The target is Oxidation resistance protein 1 from Schizosaccharomyces, possibly a single domain of it.

Target sequence: MFNFTRQYSVKDGLITDELASHIVENLPARYASAETWKRIYSLQHDGASLQTMYLACEKEKARSGHPKGACILAVRDTDGDVFGVFIPDYLIPAPHYFGSEETFLWKYFPPKKYVHYPFVGNSNFVAYCTKSFLAFGGGNGRYSLWLDGSLEYAYSSRTPAFENNPLSYRGCPDQRIQIVDIELWVLE

Starting minibinder: SKSAVERQFDELMRLSFEYAAKAAGHPDGAEYEAYFEKLDEALKRIRKIERSSGSDEDRKRNNQKIEQMLQPMIHEVRALLRRLQ

Predicted starting complex, target first:
């Protein structure tokens, strides 16, 4: 059992206690005992900008002194579904793919359906952070989750990296997803 | 069913994802970066046009504008992909 600590006065965040319990059950053991999660970026409070989200990660890395972080990215689309990523790294631009095999994708269809997609290793592409887009999972000319630089649009397809179904509920590969909200959390 | 503008948008994105995957490790990183900066700017402009729609006539006119923006980008990314073969 663990406790959340919210860093903002707003109480309408994307990660409910129920969703958090599902994510915790799938975390690597060294992160499952974390007593606090800190929201370092919120689209509603910080504005819809991938660059702003990257800067939040850079600030957190500098503040903590840790060379690597542990992040949970949560996205809500216009259908109201929430999906995302756990990755034991900060999301900071790099000229190459990065990430570890402990990374997983997830989707959450309230009231009670959580789906977990662990990294399965049929592609070495885990994460790619560029100035213009953010992507997770790759293969066959597709991404498991792709976000544009304005955090307005996403795409999600099945890839050999995670063997995931598309993360949106309506789930058509190669079809645009409209983003309503995004949060980035770090585990301490 | 997808509209013509939706199909073109999704086609551009699929080609762009293919380009991103194939261009990894390509020696001309500047060309790669320039394309995705251009794509990002196009997506911002398209979103602004989509938000300005009111009437059915506005939506039809706006879709024509968006198609005119998508077509050159599709042509460009296809050319970029051909150069990687």
């Amino acid at each position: 059992m663990f406790n959340f600590t919210r860093q903002y006065s707003v109480k309408d965040g994307l990660i409910t206690d129920e969703l958090a319990s599902h994510i915790v059950e799938n975390l690597p053991a060294r992160y499952a005992s974390a007593e606090t999660w800190k929201r370092i970026y919120s689209l509603q409070h910080d504005g819809a900008s991938l660059q702003t989200m990257y800067l939040a990660c850079e600030k957190e890395k500098a503040r903590s002194g840790h060379p690597k972080g542990a992040c949970i990215l949560a996205v809500r689309d216009t259908d109201g579904d929430v999906f995302g990523v756990f990755i034991p790294d900060y999301l900071i631009p790099a000229p190459h793919y990065f990430g570890s095999e402990e990374t997983f994708l997830w989707k959450y269809f309230p009231p009670k359906k959580y789906v977990h997609y662990p990294f399965v290793g049929n592609s070495n592409f885990v994460a790619y952070c560029t100035k213009s887009f953010l992507a997770f999972g790759g293969g066959n000319g597709r991404y498991s989750l792709w976000l544009d630089g304005s955090l307005e649009y996403a795409y999600s397809s099945r890839t050999p990296a995670f063997e995931n179904n598309p993360l949106s509920y309506r789930g058509c590969p190669d079809q645009r997803i409209q983003i309503v909200d995004i949060e980035l959390w770090v585990l301490e | 069913s997808k509209s013509a503008v939706e199909r073109q948008f999704d086609e551009l994105m699929r080609l762009s994802f293919e380009y991103a995957a194939k261009a990894a490790g390509h020696p001309d990183g500047a060309e790669y970066e320039a394309y995705f900066e251009k794509l990002d700017e196009a997506l911002k402009r398209i979103r602004k046009i989509e938000r300005s729609s009111g009437s059915d006539e506005d939506r039809k006119r706006n879709n024509q504008k968006i198609e005119q923006m998508l077509q050159p980008m599709i042509h460009e990314v296809r050319a970029l992909l051909r150069r990687l073969q």

Every structure and binding outcome here was computed, not measured by experiment.

The first variant was F9Y+L43M. In the starting binder, Phe9 on helix 1 packed against target Tyr153, Tyr155 and Arg176, while Leu43 on helix 2 grazed Trp146, Asp148 and Tyr153. Predicted affinity fell sharply. No reliable pose emerged, leaving the cause unclear, and the starting sequence remained the working design.

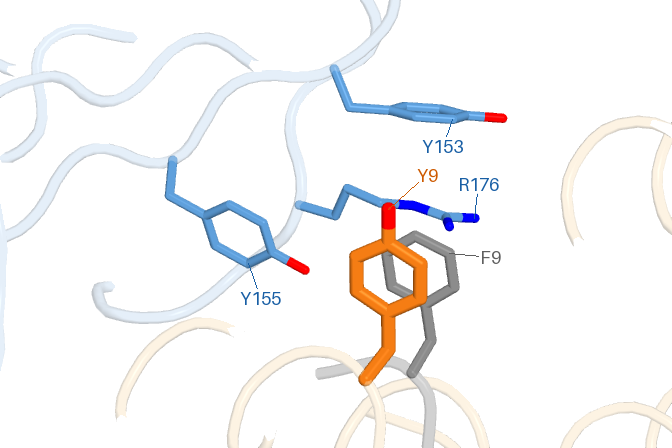
F9Y beside target Tyr153, Tyr155 and Arg176, with the old side chain gray, the new one orange and target residues blue. The close-ups each come from a single predicted structure, whose polar contacts are dashed; the discussion ignores those that don't recur across predictions.

E37A+R51K changed helix 2, where Glu37 brushed target Ser132 and Arg51 formed a salt bridge with Glu152. Predicted binding was essentially unchanged. Lysine kept the bridge, suggesting that either positive side chain could serve, but the pair was not adopted.

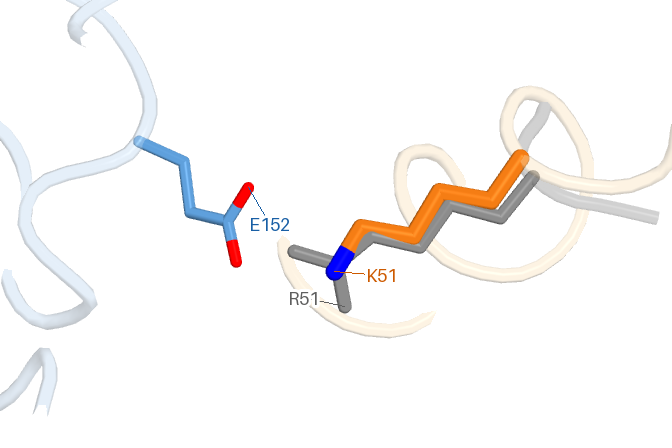
R51K beside target Glu152.

In R14I+F17Y+L43Y, Leu43 changed along with Arg14, which lay against the like-charged target Arg142, and Phe17, which packed on Tyr143, Trp146 and Tyr155. Predicted binding was greatly reduced. The complex could not be modelled confidently, though the tyrosines may have crowded this aromatic surface.

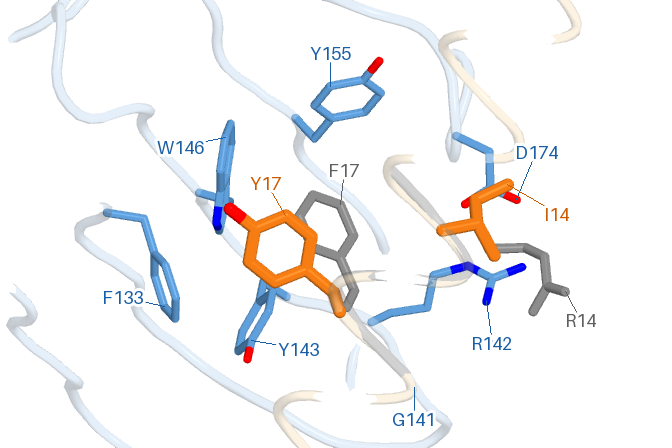
F17Y and R14I, overlaid on the earlier pose, near target Arg142, Tyr143, Trp146 and Tyr155.

F9K+E18F replaced the binder's Phe9 ring and Glu18, which only skimmed target Gly141. The pair was predicted to be severely damaging. There was no dependable pose, but lysine could plausibly have been repelled by target Arg176.

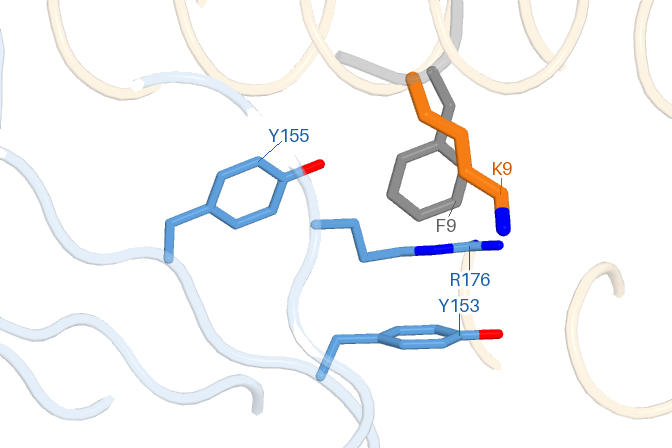
F9K, overlaid on the earlier pose, with target Tyr153, Tyr155 and Arg176.

D40R+L43G+R51F altered helix 2 at Asp40, near the like-charged target Asp148, at the lightly touching Leu43, and at Arg51, the partner of Glu152. Predicted affinity was far lower. Placement was uncertain, although phenylalanine cannot form a salt bridge and glycine tends to weaken helices.

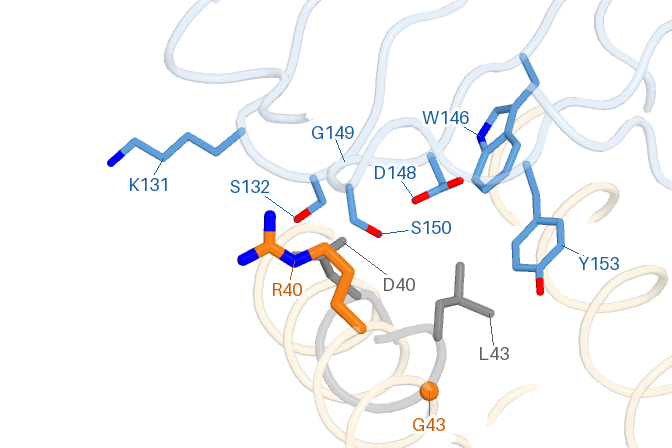
D40R and L43G near target Trp146, Asp148, Gly149 and Tyr153.

Next came K2D+M13Y. Lys2, at the binder's N-terminus, hydrogen-bonded to the backbone of target Asp174 and leaned on Gln175; Met13 on helix 1 packed against Trp146 and Tyr155. Predicted affinity dropped steeply. Asp2 made no lasting contact, and although Tyr13 kept methionine's partners, binder Phe9 lost its packing on target Tyr153 and Tyr155. The larger residue may have displaced it.

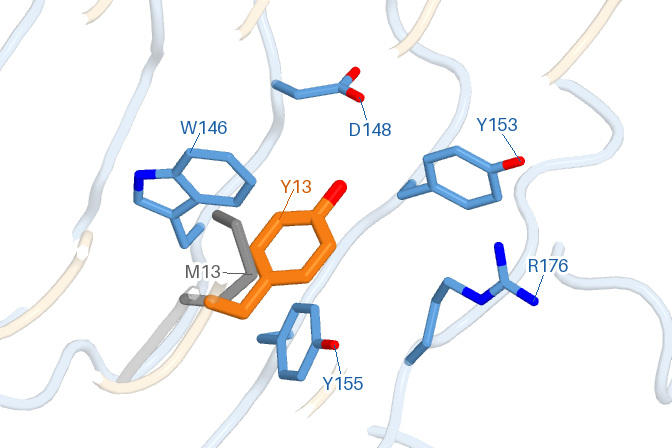
M13Y among target Trp146, Tyr153 and Tyr155.

V5S+F9E changed binder Val5, which had no regular target contact, and Phe9, with its packing on the target tyrosines and Arg176. Predicted binding was much reduced. Glu9 hydrogen-bonded to target Tyr155 and formed a salt bridge with Arg176, but binder Asp10 lost its hydrogen bonds to those same residues. The adjacent acids may have competed for one site.

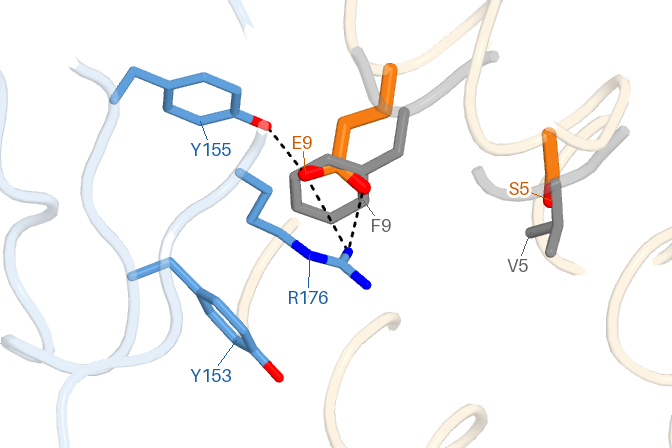
F9E and V5S, with target Tyr153, Tyr155 and Arg176.

D10G+D40N removed two binder acids: Asp10, bonded to target Tyr155 and the Arg176 backbone, and Asp40, close to target Asp148. Predicted affinity rose, and this became the working design. Asn40 hydrogen-bonded to the backbone of target Ser132 and Gly149, while Gly10 made little contact and binder Glu6 gained a salt bridge with Arg176. Relief of the repulsion from Asp148 probably helped, though neither mutation was tested alone.

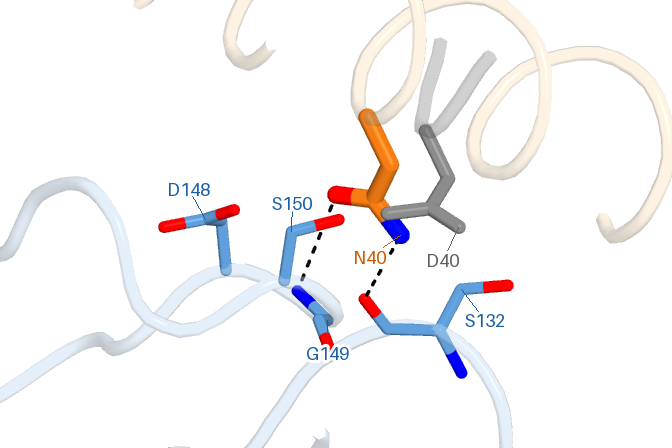
D40N with target Ser132, Asp148, Gly149 and Ser150.

E6Q+F17K+E50Y replaced binder Glu6 and Glu50, both salt-bridged to target Arg176, and Phe17 on the aromatic patch. Glu50 also hydrogen-bonded to Tyr153. The combination was predicted to be highly damaging. No trustworthy pose resulted; removing Arg176's acidic partners and putting a charge among aromatic rings could each have been costly.

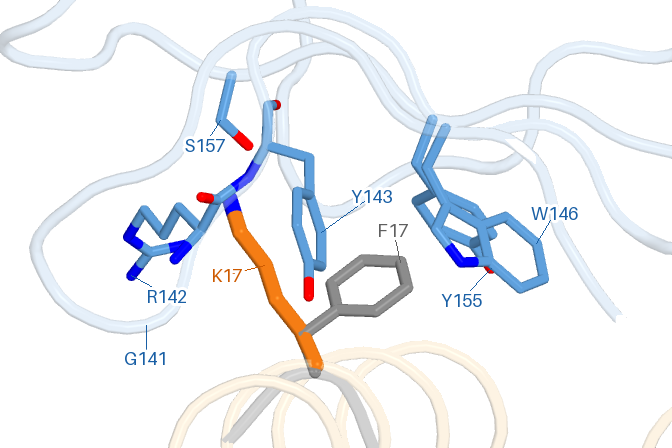
F17K, overlaid on the earlier pose, near target Tyr143, Trp146 and Tyr155.

N40D+R47Q changed Asn40, with its bonds to the target backbone, and Arg47 on helix 2, which formed a salt bridge with target Glu152, packed on Tyr153 and Gln178, and bonded to the Glu152 and Ile179 backbone. Predicted affinity fell a long way. Asp40 again faced Asp148, and Gln47 retained contact with Glu152 and Tyr153 but lost the bridge. Both changes likely suited this acidic region less well.

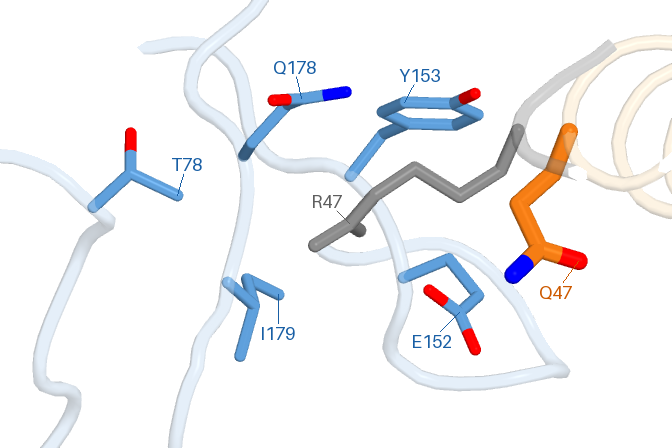
R47Q with target Glu152, Tyr153, Gln178 and Ile179.

F17L+N40T substituted the binder's ring on target Tyr143, Trp146 and Tyr155, and its amide beside Ser132 and Gly149. Predicted affinity was lower. Leu17 kept the same partners, and Thr40 bonded to the Ser132 backbone but only packed on Gly149 and Ser150. Leucine's smaller surface or the lost hydrogen bond might explain the decline.

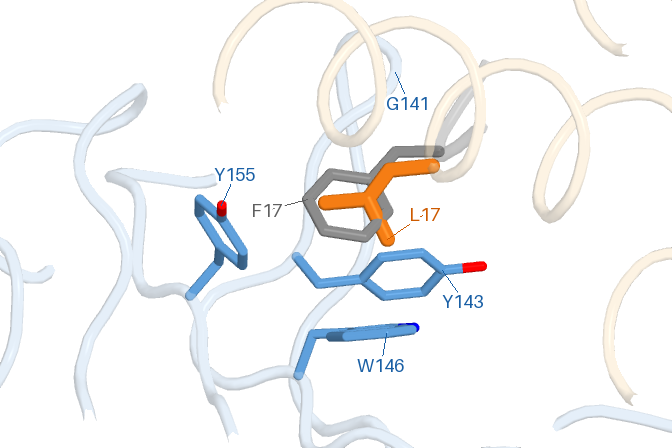
F17L against target Tyr143, Trp146 and Tyr155.

E6Q+A20V+E33I involved Glu6, paired with target Arg176; Ala20 on helix 1, against Phe133 and Tyr143; and Glu33 on helix 2, just reaching Lys131 and Ser132. Predicted binding was reduced. Val20 kept its partners and Ile33 packed on Lys131, but Gln6 gave up the bridge and binder Ala24 left target Tyr128. These losses may have outweighed the added packing.

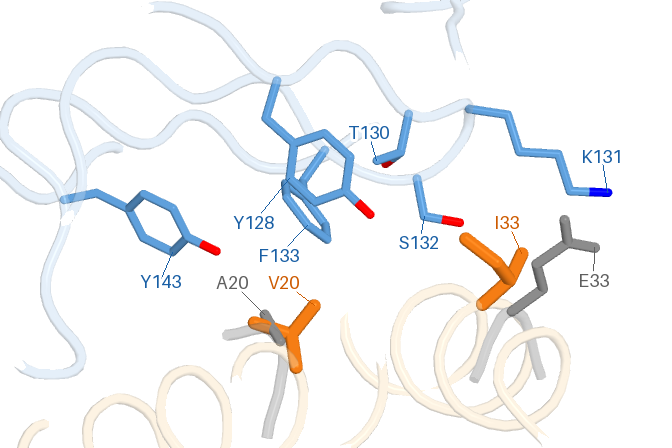
A20V and E33I near target Lys131, Ser132, Phe133 and Tyr143.

E6W+I46F+R47M placed hydrophobic residues at binder Glu6 and Arg47, the partners of target Arg176 and Glu152, and enlarged Ile46, which grazed Tyr153 and Arg176. Predicted affinity plunged. The pose was unreliable, but these side chains could not have preserved either salt bridge.

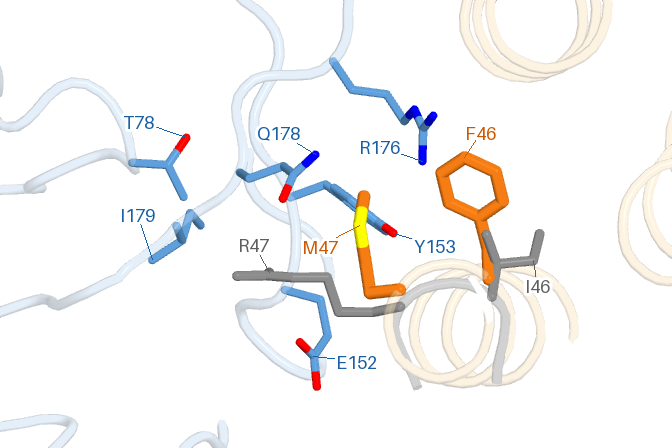
R47M and I46F, overlaid on the earlier pose, near target Glu152, Tyr153 and Arg176.

E33P+L39W changed helix 2 at Glu33, lightly touching target Lys131 and Ser132, and Leu39, which had no stable contact. Predicted binding was strongly reduced. Trp39 reached target Trp146, yet binder Arg47 lost its bonds to the Glu152 and Ile179 backbone. Proline or the bulky tryptophan may have shifted the helix.

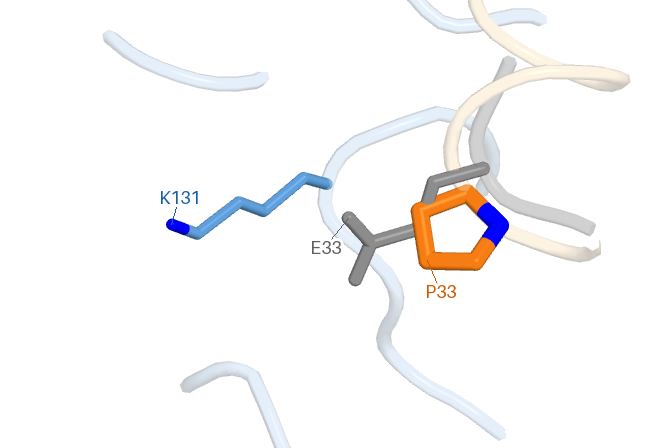
E33P beside target Lys131.

A21S+E37N altered binder Ala21 and Glu37, in marginal contact with target Tyr143 and Ser132, respectively. The pair was predicted to be tolerated, without a gain, and was not kept. Asn37 hydrogen-bonded to Ser132, perhaps offering little advantage over bonding to water.

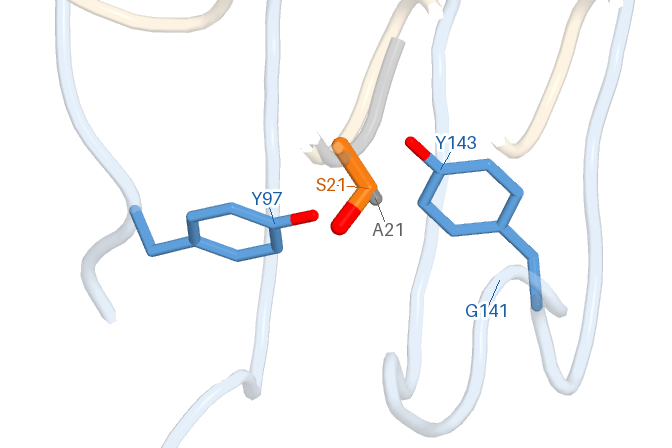
A21S near target Tyr97, Gly141 and Tyr143.

F9Q+F17L+F36V removed the binder rings resting on target Arg176, the Tyr143 patch and Phe133, respectively. Predicted affinity was much lower, with no credible pose. Leu17 had appeared earlier with a milder loss, suggesting that the accompanying mutations mattered too.

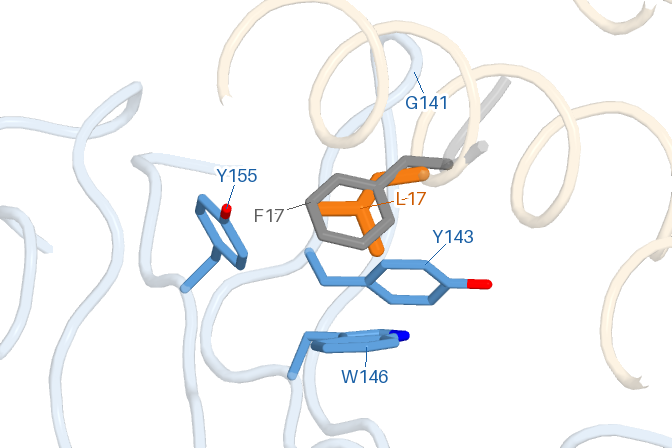
F17L near target Gly141, Tyr143, Trp146 and Tyr155.

In F9E+Y32R+A42L, Phe9 had been packing on target Arg176. On helix 2, Tyr32 had hydrogen-bonded to Tyr128 and packed on Phe133, while Ala42 lacked a persistent contact. Predicted binding was improved, making this the working design. Glu9 bonded to Tyr155 and took over the Arg176 bridge from Glu6; Arg32 kept the Tyr128 bond, and Leu42 stayed off the target. Unlike in V5S+F9E, Glu9 had no Asp10 beside it, which may explain the contrast, although the other mutations also differed.

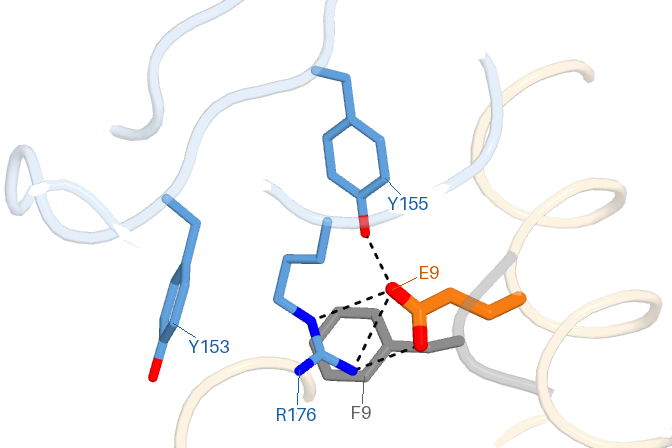
F9E with target Tyr153, Tyr155 and Arg176.

A21Q+D28N changed Ala21, which brushed target Tyr97 and Tyr143, and binder loop residue Asp28, which made no sustained contact. Predicted affinity held about level, so the pair was not retained. Gln21 bonded to the backbone of target Gly139, Gly141 and Arg142, but binder Gly25 and Glu33 lost backbone bonds to Pro95 and Ser132. The gains and losses may have cancelled.

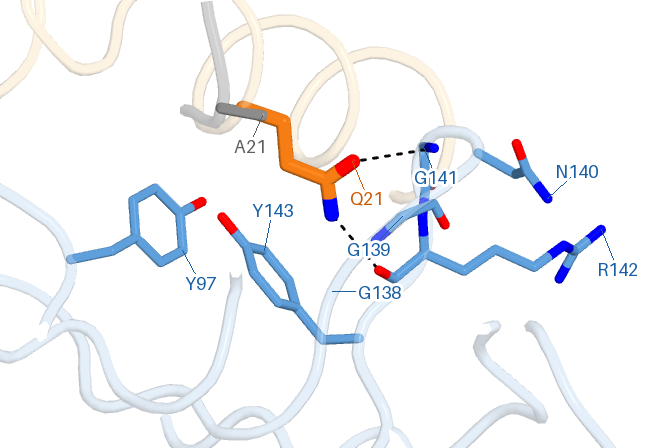
A21Q with target Gly139, Gly141, Arg142 and Tyr143.

The best design overall carried F9E+D10G+Y32R+D40N+A42L, with a confidently modelled interface and higher predicted affinity than the start.

Final sequence: SKSAVERQEGELMRLSFEYAAKAAGHPDGAEREAYFEKLNELLKRIRKIERSSGSDEDRKRNNQKIEQMLQPMIHEVRALLRRLQ

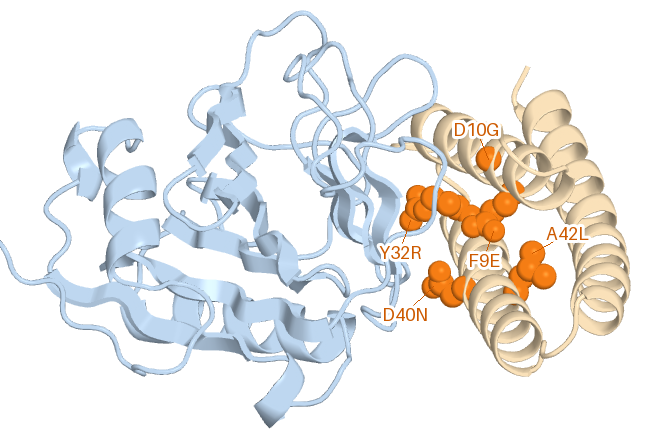
The final complex, with the target pale blue, the binder pale orange and the side chains changed from the start as orange spheres.

The predictions favor a hydrophobic center, with binder Met13, Phe17, Ala20, Phe36 and Leu43 covering target Phe133, Tyr143, Trp146, Tyr153 and Tyr155. Around it, they favor acids at binder positions 9 and 50 for target Arg176, with glycine at 10, and a neutral hydrogen-bonding residue at 40 near target Asp148. They also favor keeping Arg47, which ended up against target Tyr153 and Gln178, and Lys2, which paired with Asp174. Binder positions 21 and 37 appeared permissive, and 51 accepted lysine.

The predictions disfavor replacing Phe17 or Arg47, enlarging the central side chains, placing acids at both 9 and 10 or a charge at 40, and putting proline at 33. Because mutations always came in groups, each of these preferences remains an inference.